# Substitutions in a minibinder against diphthine--ammonia ligase

The target is a bacterial diphthine--ammonia ligase, or possibly one domain of it.

Target sequence: MNKYQGRKFVASYSGGKDSILAIYRAIKLGMKPVTLIITYNIDMERSWFHGIPGDLLNEVSASLGIPIKLIKTSAKDYATNFEMELKIQKENGAEVCVFGDIDLEEHLQWCTARCDEAGIEAFFPLWQEDRKALVKEFIDNGFTANISVVDTDRLSKKHLGMTLSPETVASITSEGADACGENGEYHTFVSDGPLFRTPVSFCYGDMVKNGQYAILPIKKN

Starting minibinder, 66 residues in three helices: KRELLYHIMYVGRQAYGFFLHDEKKSKELKAILETLKDYKANFDEVTEEELEEIRETLIEVVFGKN

Predicted starting complex, target first:
């Protein structure tokens, strides 16, 4: 038995492949998910991560069978409101907060500090693992992710809207981009896979170009 | 001092991703993130005053009106 078997967790959910893979690994260790948390901009009515609209987050929650709690915050209160939510989750029985960070030290330190303040354990199941191996694991386990943001200085926009696959990953790395998109080369939205009771139905808004970025906004069908 | 830097970097990255569709804000946020990258690389030479200044700049970009 590993030290995480049976422990209840909340997870920082972004909508992207890394947060979903981290949740998956925690469940495979025998941990029990109680809530997913995501920071949410009240004024713009979408998540801070990837700009996911609230109605689409409801569909994700229904498909995963895990509640999603919005941490309503601004840039000023970001840390405080995150800590307050972690304290609530601890009071409701969560022992661990799971994060999908891979190797950005400043993110690990920030997340750990929030957990320390709330008295909950931070867990980074993907920390310092090989980026190509993580993407392969994600795909091999049957997750479906679509590329919704591309940094066109690093990766050609032809990848926008593509489903992540061995072929897509090979195309990404052939252009010299990071296979995981950890440097912001691309962002994904995950709609299906082992954790999902049914695929999450979504559609795209009109493509937005902003300097080097090409963006397909994601919307509820 | 280091905790403050990492806080500003974390929040700045979230804001940058959030405002990618806003040409003006994203350009300003990118400039802030590049400065923070330099601060991290030369951390021993960064002052608390410089960190507070860039934190205020970040907040002004996110909440500022044009």
């Amino acid at each position: 038995m590993n030290k995480y078997q049976g422990r209840k967790f909340v997870a920082s959910y972004s909508g992207g492949k890394d947060s979903i893979l981290a949740i998956y690994r925690a469940i495979k260790l025998g941990m029990k998910p109680v809530t997913l948390i995501i920071t949410y901009n009240i004024d713009m009515e979408r998540s801070w991560f990837h700009g996911i609209p609230g109605d689409l987050l409801n569909e994700v929650s229904a498909s995963l069978g895990i509640p999603i709690k919005l941490i309503k915050t601004s840039a000023k209160d970001y840390a405080t409101n995150f800590e307050m939510e972690l304290k609530i989750q601890k009071e409701n029985g969560a022992e661990v907060c799971v994060f999908g960070d891979i190797d950005l030290e400043e993110h690990l330190q920030w997340c750990t500090a929030r957990c320390d303040e709330a008295g909950i354990e931070a867990f980074f199941p993907l920390w310092q693992e090989d980026r190509k191996a993580l993407v392969k694991e994600f795909i091999d386990n049957g997750f479906t992710a679509n590329i919704s943001v591309v940094d066109t200085d690093r990766l050609s926009k032809k990848h926008l809207g593509m489903t992540l696959s061995p072929e897509t990953v090979a195309s990404i790395t052939s252009e010299g981009a990071d296979a995981c998109g950890e440097n912001g080369e691309y962002h994904t939205f995950v709609s299906d896979g082992p954790l999902f009771r049914t695929p999450v139905s979504f559609c795209y808004g009109d493509m937005v170009k902003n300097g080097q970025y090409a963006i397909l906004p994601i919307k509820k069908n | 001092k280091r905790e403050l830097l990492y806080h500003i970097m974390y929040v700045g990255r979230q804001a940058y991703g959030f405002f990618l569709h806003d040409e003006k804000k994203s350009k300003e946020l990118k400039a802030i993130l590049e400065t923070l990258k330099d601060y991290k690389a030369n951390f021993d030479e960064v002052t608390e005053e410089e960190l507070e200044e860039i934190r205020e700049t970040l907040i002004e970009v996110v909440f500022g009106k044009n």

The site combines a helical face of the target (Tyr78, Glu106, His107, Trp110), loops around Trp48 and Ala75, and a strand region around Asn210 and Tyr213. Binder helix 1 makes most of the starting contacts. Every structure and every effect on binding described here comes from computation rather than experiment.

## 1. Tyr16 to His

Binder Tyr16, in helix 1, rests against target Tyr213 and hydrogen-bonds to it. With His in its place, predicted affinity increases, and this design becomes the running best.

The smaller ring keeps both interactions. Nearby, target Asn210 trades a hydrogen bond with binder Ser26 for a backbone hydrogen bond with binder His21. This rearrangement may contribute, since the contacts at position 16 do not explain the gain.

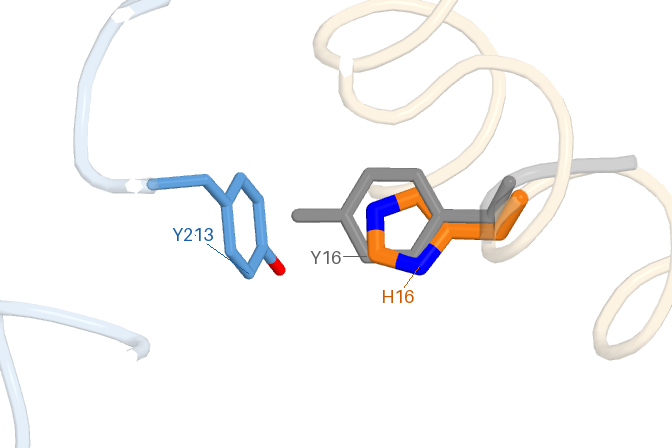
Binder Tyr16 to His beside target Tyr213, with the old side chain gray, the new one orange and the target blue. Only one of the repeated predictions is pictured each time, with dashes for its possible hydrogen bonds; the text counts only contacts that most of the models share.

## 2. Lys40 to Gly and Ile59 to Leu

Binder Lys40, in helix 2, forms a salt bridge with target Glu106, while Ile59, in binder helix 3, touches target Lys76. Replacing both brings a large predicted loss, and neither substitution is kept.

The binder can no longer be placed reliably. Glycine removes the charge and tends to destabilize helices, which could account for the loss, but its effect cannot be separated from that of Leu59.

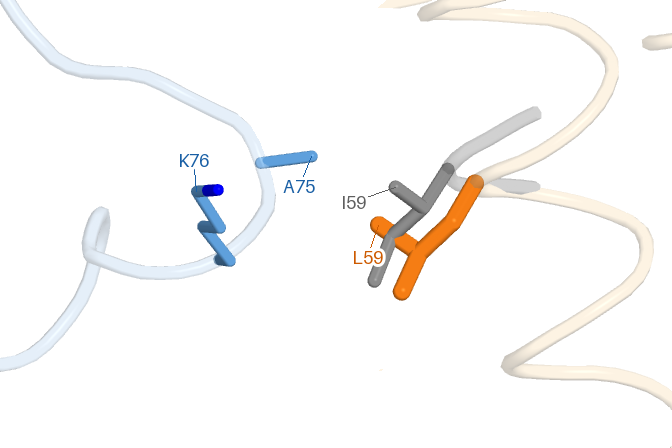
Binder Ile59 to Leu with target Ala75 and Lys76.

## 3. Tyr10 to Met

Binder Tyr10, in helix 1, lies against target Tyr78, His107, Trp110 and Cys111. The Met design underperforms in silico by a wide margin, so Tyr10 stays.

No dependable model of the complex emerges. A flexible thioether is probably a poor replacement for a flat ring among these aromatic side chains.

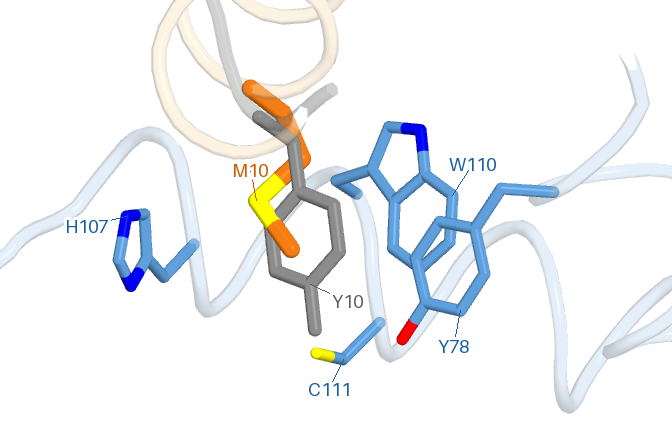
Binder Tyr10 to Met among target Tyr78, His107, Trp110 and Cys111.

## 4. Gly17 to Asn and Phe63 to Glu

Binder Gly17, in helix 1, only grazes target Trp48 and Phe49, and Phe63, in binder helix 3, leans on target Lys76. With both substitutions the modelled interaction gets much stronger, making this the running best.

Asn17 reaches target Phe49 and His187, whereas Glu63 has only marginal contact with target Ser74, Ala75 and Lys76. Asn may fill space that glycine leaves empty, and Glu may suit the nearby positive charge. The gain belongs to the pair, as neither is tested alone.

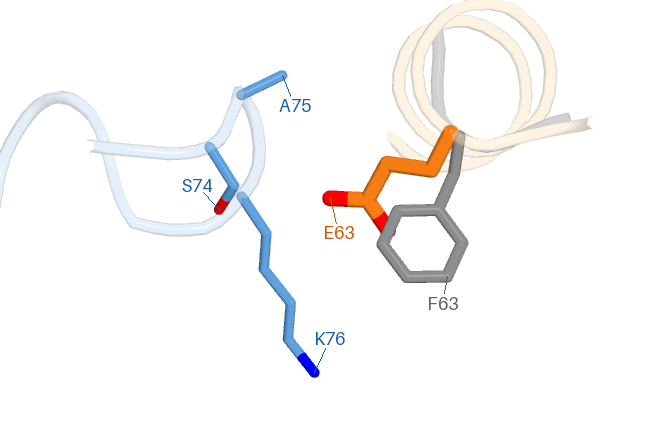
Binder Phe63 to Glu near target Ser74, Ala75 and Lys76.

## 5. Tyr6 to Lys and Phe18 to Tyr

In helix 1, binder Tyr6 contacts target Glu105, Glu106 and Gln109, hydrogen-bonding to the first. Binder Phe18 nestles among target Asn41, Met44, Arg46, Ser47 and Trp48. Predicted affinity decreases sharply when both are replaced, and the design is dropped.

Its position on the target is too uncertain to show contacts. The added hydroxyl may crowd the target loop, or Lys may fail to replace the broad surface of a ring.

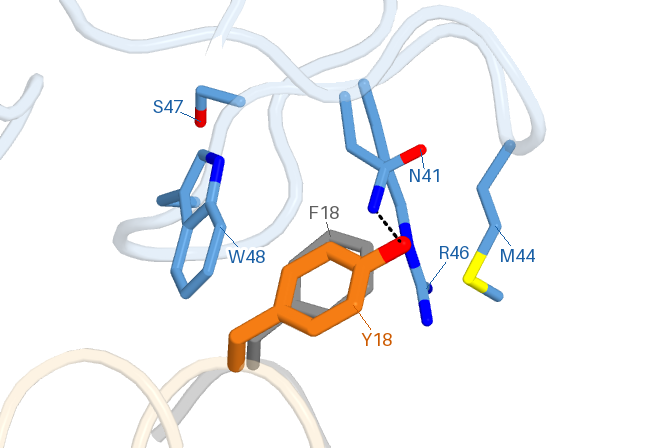
Binder Phe18 to Tyr with target Asn41, Met44, Arg46, Ser47 and Trp48.

## 6. Arg13 to Lys

Binder Arg13, midway along helix 1, makes a salt bridge with target Glu106 and a hydrogen bond with target His107. Lys leaves predicted affinity about the same, and the running best stands.

Lys13 touches target His107 without either polar interaction, and binder Gln14 picks up target Phe49. The arginine's bonds appear to add little net benefit, perhaps because water competes for them.

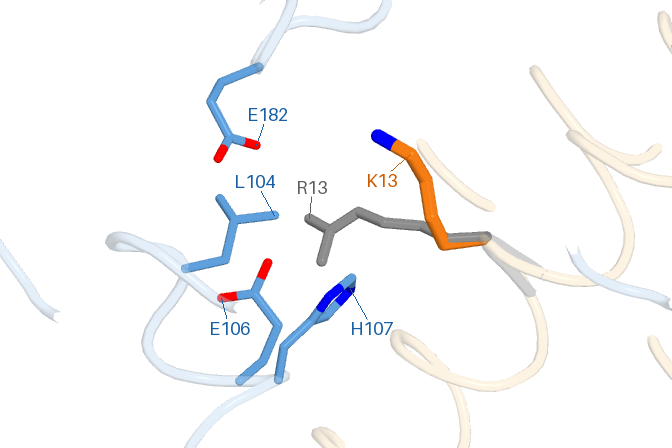
Binder Arg13 to Lys near target Leu104, Glu106, His107 and Glu182.

## 7. Arg13 to Thr

The same binder arginine, bonded to target Glu106 and His107, gives way to a short, neutral residue. The modelled interaction is essentially unchanged, and Arg13 is retained.

Thr13 also rests on target His107. Together with the Lys result, this suggests that neither length nor positive charge is essential here.

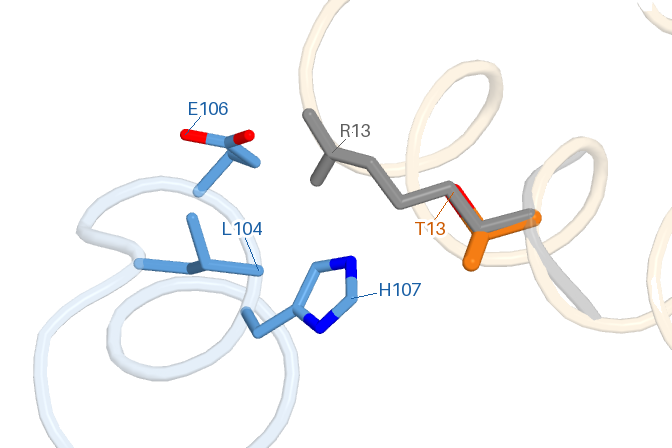
Binder Arg13 to Thr near target Leu104, Glu106 and His107.

## 8. Tyr10 to Leu

In the running best, binder Tyr10 sits against target His107 and Trp110. Leu produces a predicted loss and is not adopted.

Leu10 touches both residues as well as target Tyr78, and binder Leu20 gains target Ile215, so lost partners do not explain the result. As with Met, an aliphatic side chain may fit this aromatic surface less well than a ring.

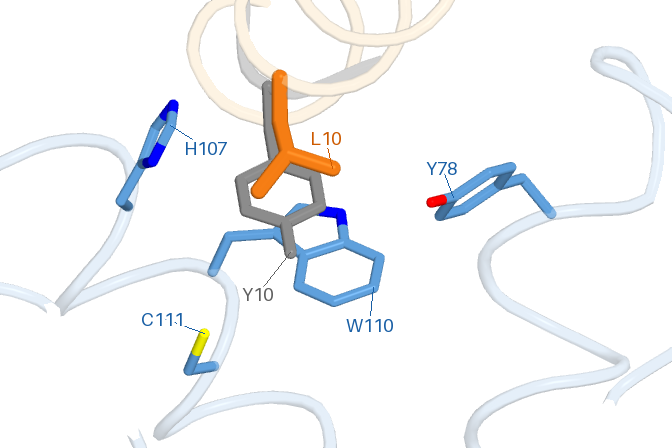
Binder Tyr10 to Leu among target Tyr78, His107, Trp110 and Cys111.

## 9. Tyr6 to Arg and Phe18 to Gln

Binder Tyr6 lies along target Glu105, Glu106 and Gln109, and binder Phe18 meets target Asn41 and the loop from Met44 to Trp48. The doubly substituted design underperforms in silico and is set aside.

Arg6 hydrogen-bonds to target Gln109 and reaches Trp110, but leaves Glu105. Gln18 hydrogen-bonds to target Thr39, pairs backbones with Trp48 and touches Phe49. Among other shifts, binder His7 and Met9 lose their packing against target Trp110 and Glu106, respectively. The new polar bonds apparently do not repay the lost packing, though either substitution could be responsible.

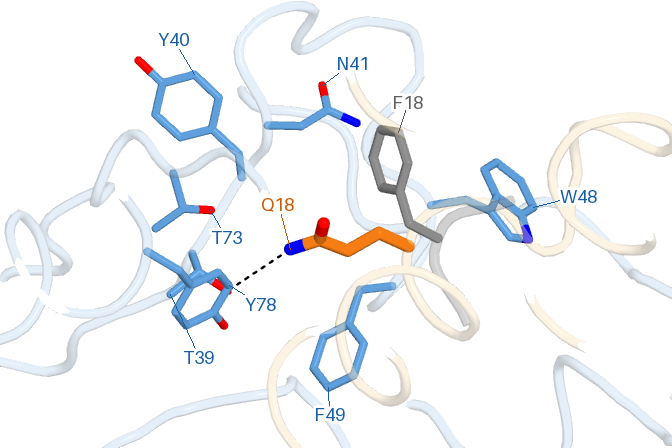
Binder Phe18 to Gln with target residues including Thr39, Asn41, Trp48 and Phe49.

## 10. Ile59 to Ala and Glu63 to Gln

In binder helix 3, Ile59 contacts target Lys76, and Glu63 skims the same target loop. The modelled interaction gets weaker with this pair, leaving the running best in place.

Ala59 and Gln63 both scarcely reach target Lys76. Reduced hydrophobic contact, the removal of a negative charge near that lysine, or both could be the cause.

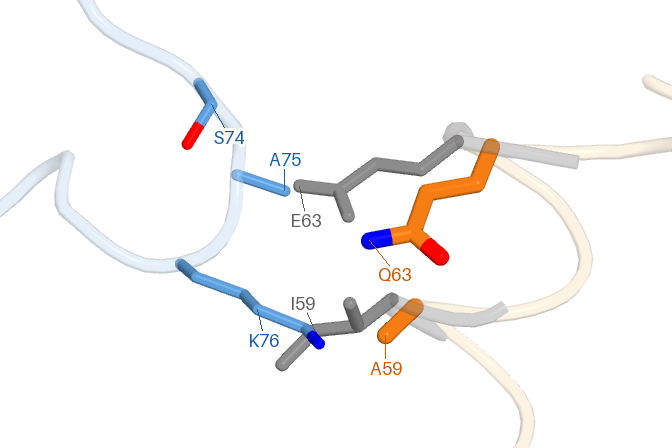
Binder Ile59 to Ala and Glu63 to Gln near target Ser74, Ala75 and Lys76.

## 11. Gln14 to Ser

Binder Gln14, in helix 1, lies against target Tyr78. Shortening it to Ser yields a predicted gain, and the design becomes the running best.

Ser14 keeps that contact, adds a hydrogen bond to target Tyr78 and touches Phe49. Binder Ile59 gains target Ala75, while binder Asn17 loses its packing with target His187. A compact side chain with a hydroxyl plausibly fits better between the helix and the target's rings.

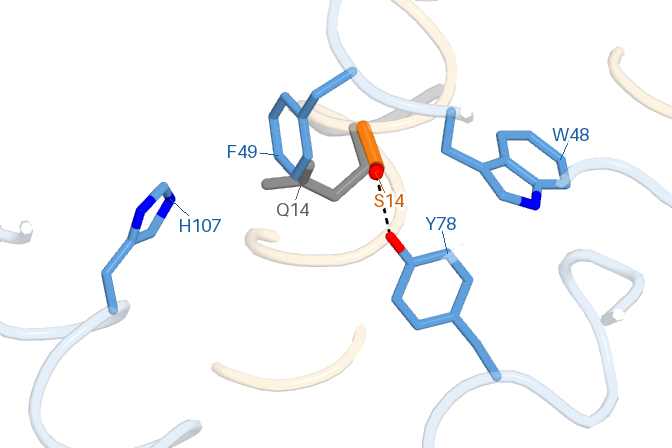
Binder Gln14 to Ser with target Trp48, Phe49, Tyr78 and His107.

## 12. His7 to Val

Binder His7, in helix 1, both presses against target Trp110 and hydrogen-bonds to it. Predicted affinity decreases with Val, so His7 stays.

Val7 still touches the tryptophan, but its side chain cannot form a hydrogen bond, a likely reason for the loss. Binder Ile59 also parts from target Ala75.

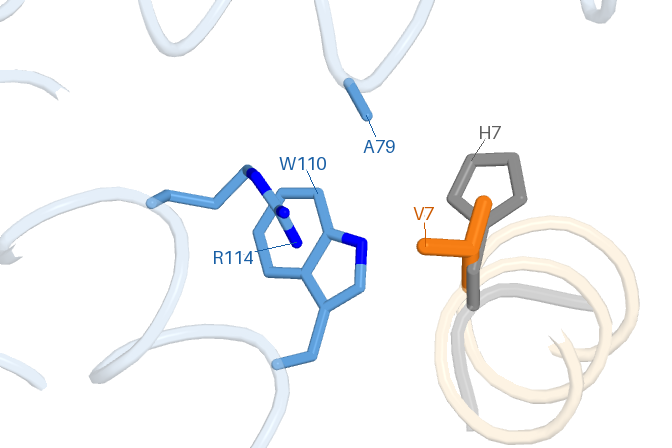
Binder His7 to Val near target Ala79, Trp110 and Arg114.

## 13. Tyr10 to Arg

Binder Tyr10 now contacts target Tyr78, His107 and Trp110. With Arg, the modelled interaction gets far weaker, and the substitution is discarded.

Of those target partners, Arg10 keeps only Trp110, and binder Arg13 loses its salt bridge with target Glu106. A charged group is probably costly to bury in this aromatic cluster and covers it poorly.

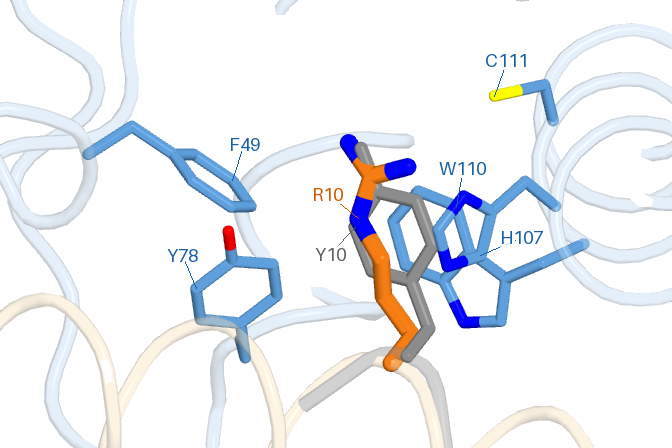
Binder Tyr10 to Arg among target Phe49, Tyr78, His107, Trp110 and Cys111.

## 14. His7 to Tyr

A larger ring replaces binder His7, the hydrogen-bond partner of target Trp110. The result is a large predicted loss, and the running best is unchanged.

Tyr7 touches target Ala79 and Trp110, but its hydrogen bond goes to the backbone of target Ala75, which binder Ile59 no longer contacts. An aromatic ring with a different polar partner seems unable to stand in for histidine.

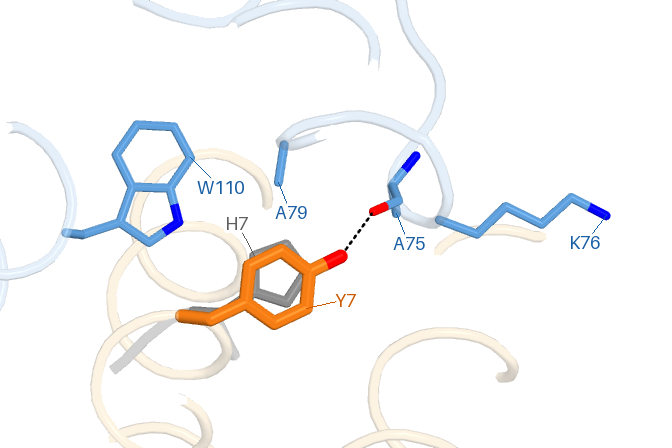
Binder His7 to Tyr near target Ala75, Lys76, Ala79 and Trp110.

## 15. Met9 to His

Binder Met9, in helix 1, rests on target Glu106. The His design performs about level with the running best in silico and is not carried forward.

His9 keeps the contact. Binder Arg13 gives up its salt bridge with target Glu106 and settles against target Leu104 and His107, again suggesting that this bridge is dispensable.

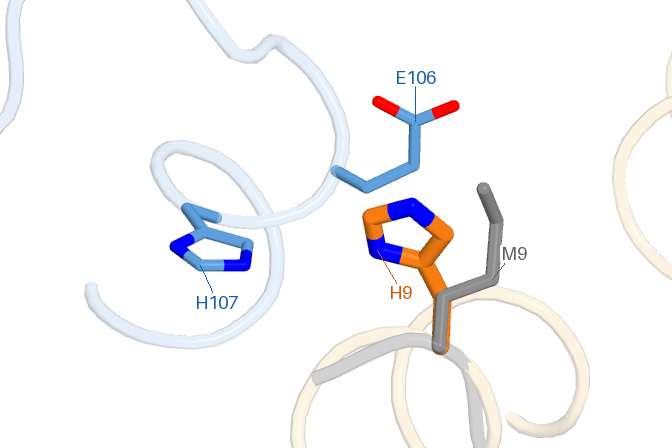
Binder Met9 to His beside target Glu106 and His107.

## 16. His7 to Ile

Binder His7, hydrogen-bonded to target Trp110, is exchanged for a branched hydrophobic residue. Predicted affinity decreases steeply, and His7 remains.

Ile7 contacts target Ala79 and Trp110, while binder Ile59 loses target Ala75. Val, Tyr and Ile all touch the tryptophan without hydrogen-bonding to it, which points to that bond, or histidine's particular shape, as the useful feature.

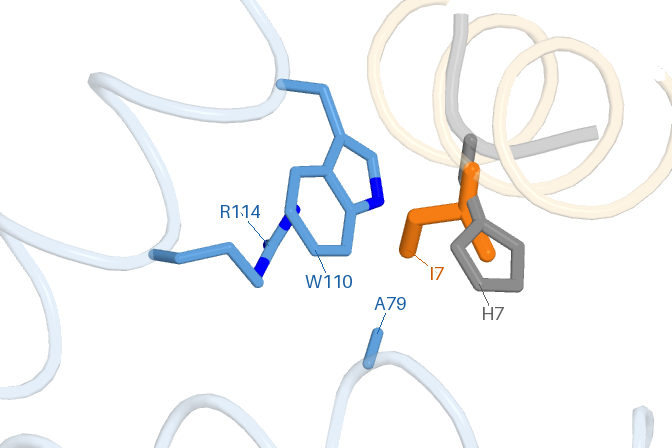
Binder His7 to Ile near target Ala79, Trp110 and Arg114.

## 17. Tyr10 to Met

Met again replaces binder Tyr10 against target Tyr78, His107 and Trp110, now in a binder carrying Ser14, Asn17 and Glu63. The design underperforms the running best in silico and is not kept.

This time the complex can be modelled, with Met10 retaining target His107 and Trp110 but missing Tyr78. The intervening substitutions may cushion the loss, which is milder than in design 3.

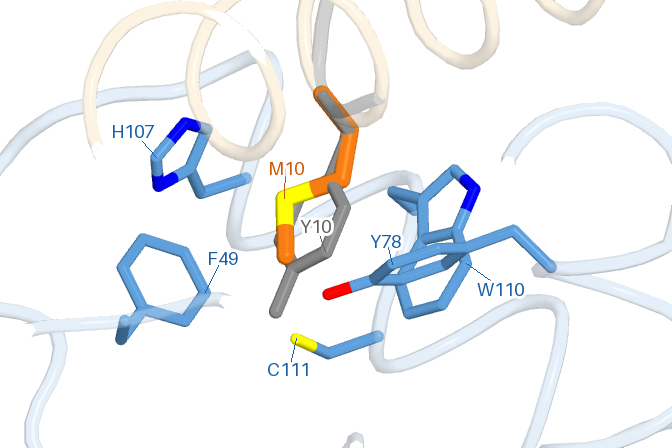
Binder Tyr10 to Met among target Phe49, Tyr78, His107, Trp110 and Cys111.

## 18. Ser14 to Gln and Glu23 to Pro

Binder Ser14 touches target Phe49 and hydrogen-bonds to Tyr78, while Glu23, in binder helix 2, contacts target Asn210. The two substitutions give a predicted loss, and neither is adopted.

Gln14 touches both rings without the hydrogen bond, and Pro23 still meets target Asn210. Design 11 suggests that the return to Gln contributes, but the proline's effect is not isolated.

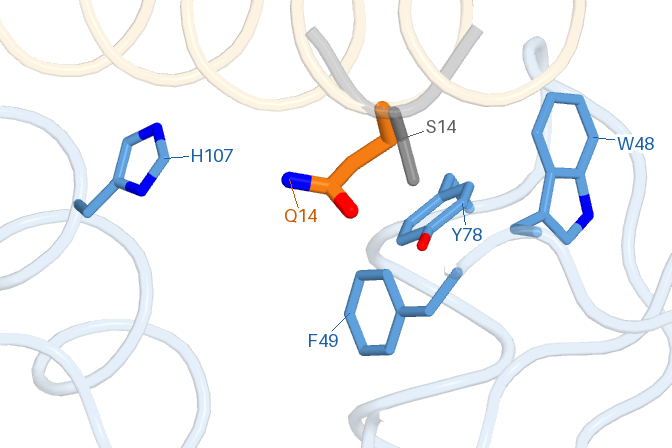
Binder Ser14 to Gln with target Trp48, Phe49, Tyr78 and His107.

## The best design and what the target favors

Design 11 is the overall best and far outperforms the start in silico, with a confidently modelled interface. It carries Gln14 to Ser, Tyr16 to His, Gly17 to Asn and Phe63 to Glu.

Final sequence: KRELLYHIMYVGRSAHNFFLHDEKKSKELKAILETLKDYKANFDEVTEEELEEIRETLIEVVEGKN

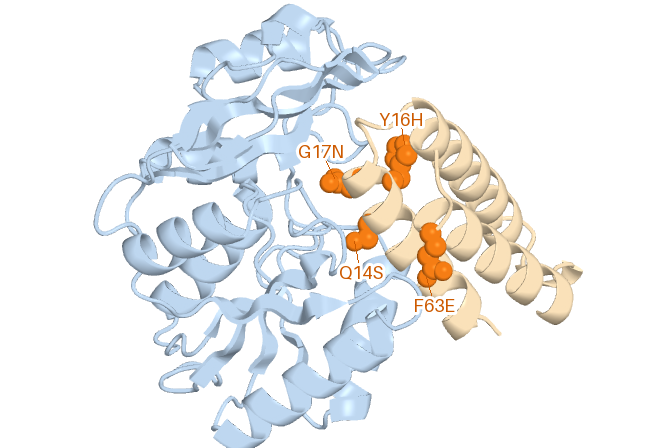
The final complex, with the target pale blue, the binder pale orange and side chains that differ from the start as orange spheres.

The predictions favor an interface carried by binder helix 1, with side chains matched to the target's aromatic residues. The clearest preferences are Tyr at position 10, against target Tyr78, His107 and Trp110, and His at position 7, hydrogen-bonded to target Trp110. Ser is preferred to Gln at position 14, where it bonds to target Tyr78, and His to Tyr at position 16, beside target Tyr213.

Binder Asn17 and Glu63 are favored as a pair, and in the final model Asn17 hydrogen-bonds to target His187 and the backbone of His50. The predictions also support keeping the binder's aromatic Tyr6 and Phe18, charged Lys40 and hydrophobic Ile59, although that evidence comes only from paired substitutions. Binder positions 9 and 13 tolerate the alternatives tried.

The models disfavor aliphatic or positively charged replacements for binder Tyr10, and substitutions at position 7 that give up the hydrogen bond to target Trp110, even when they add contacts elsewhere.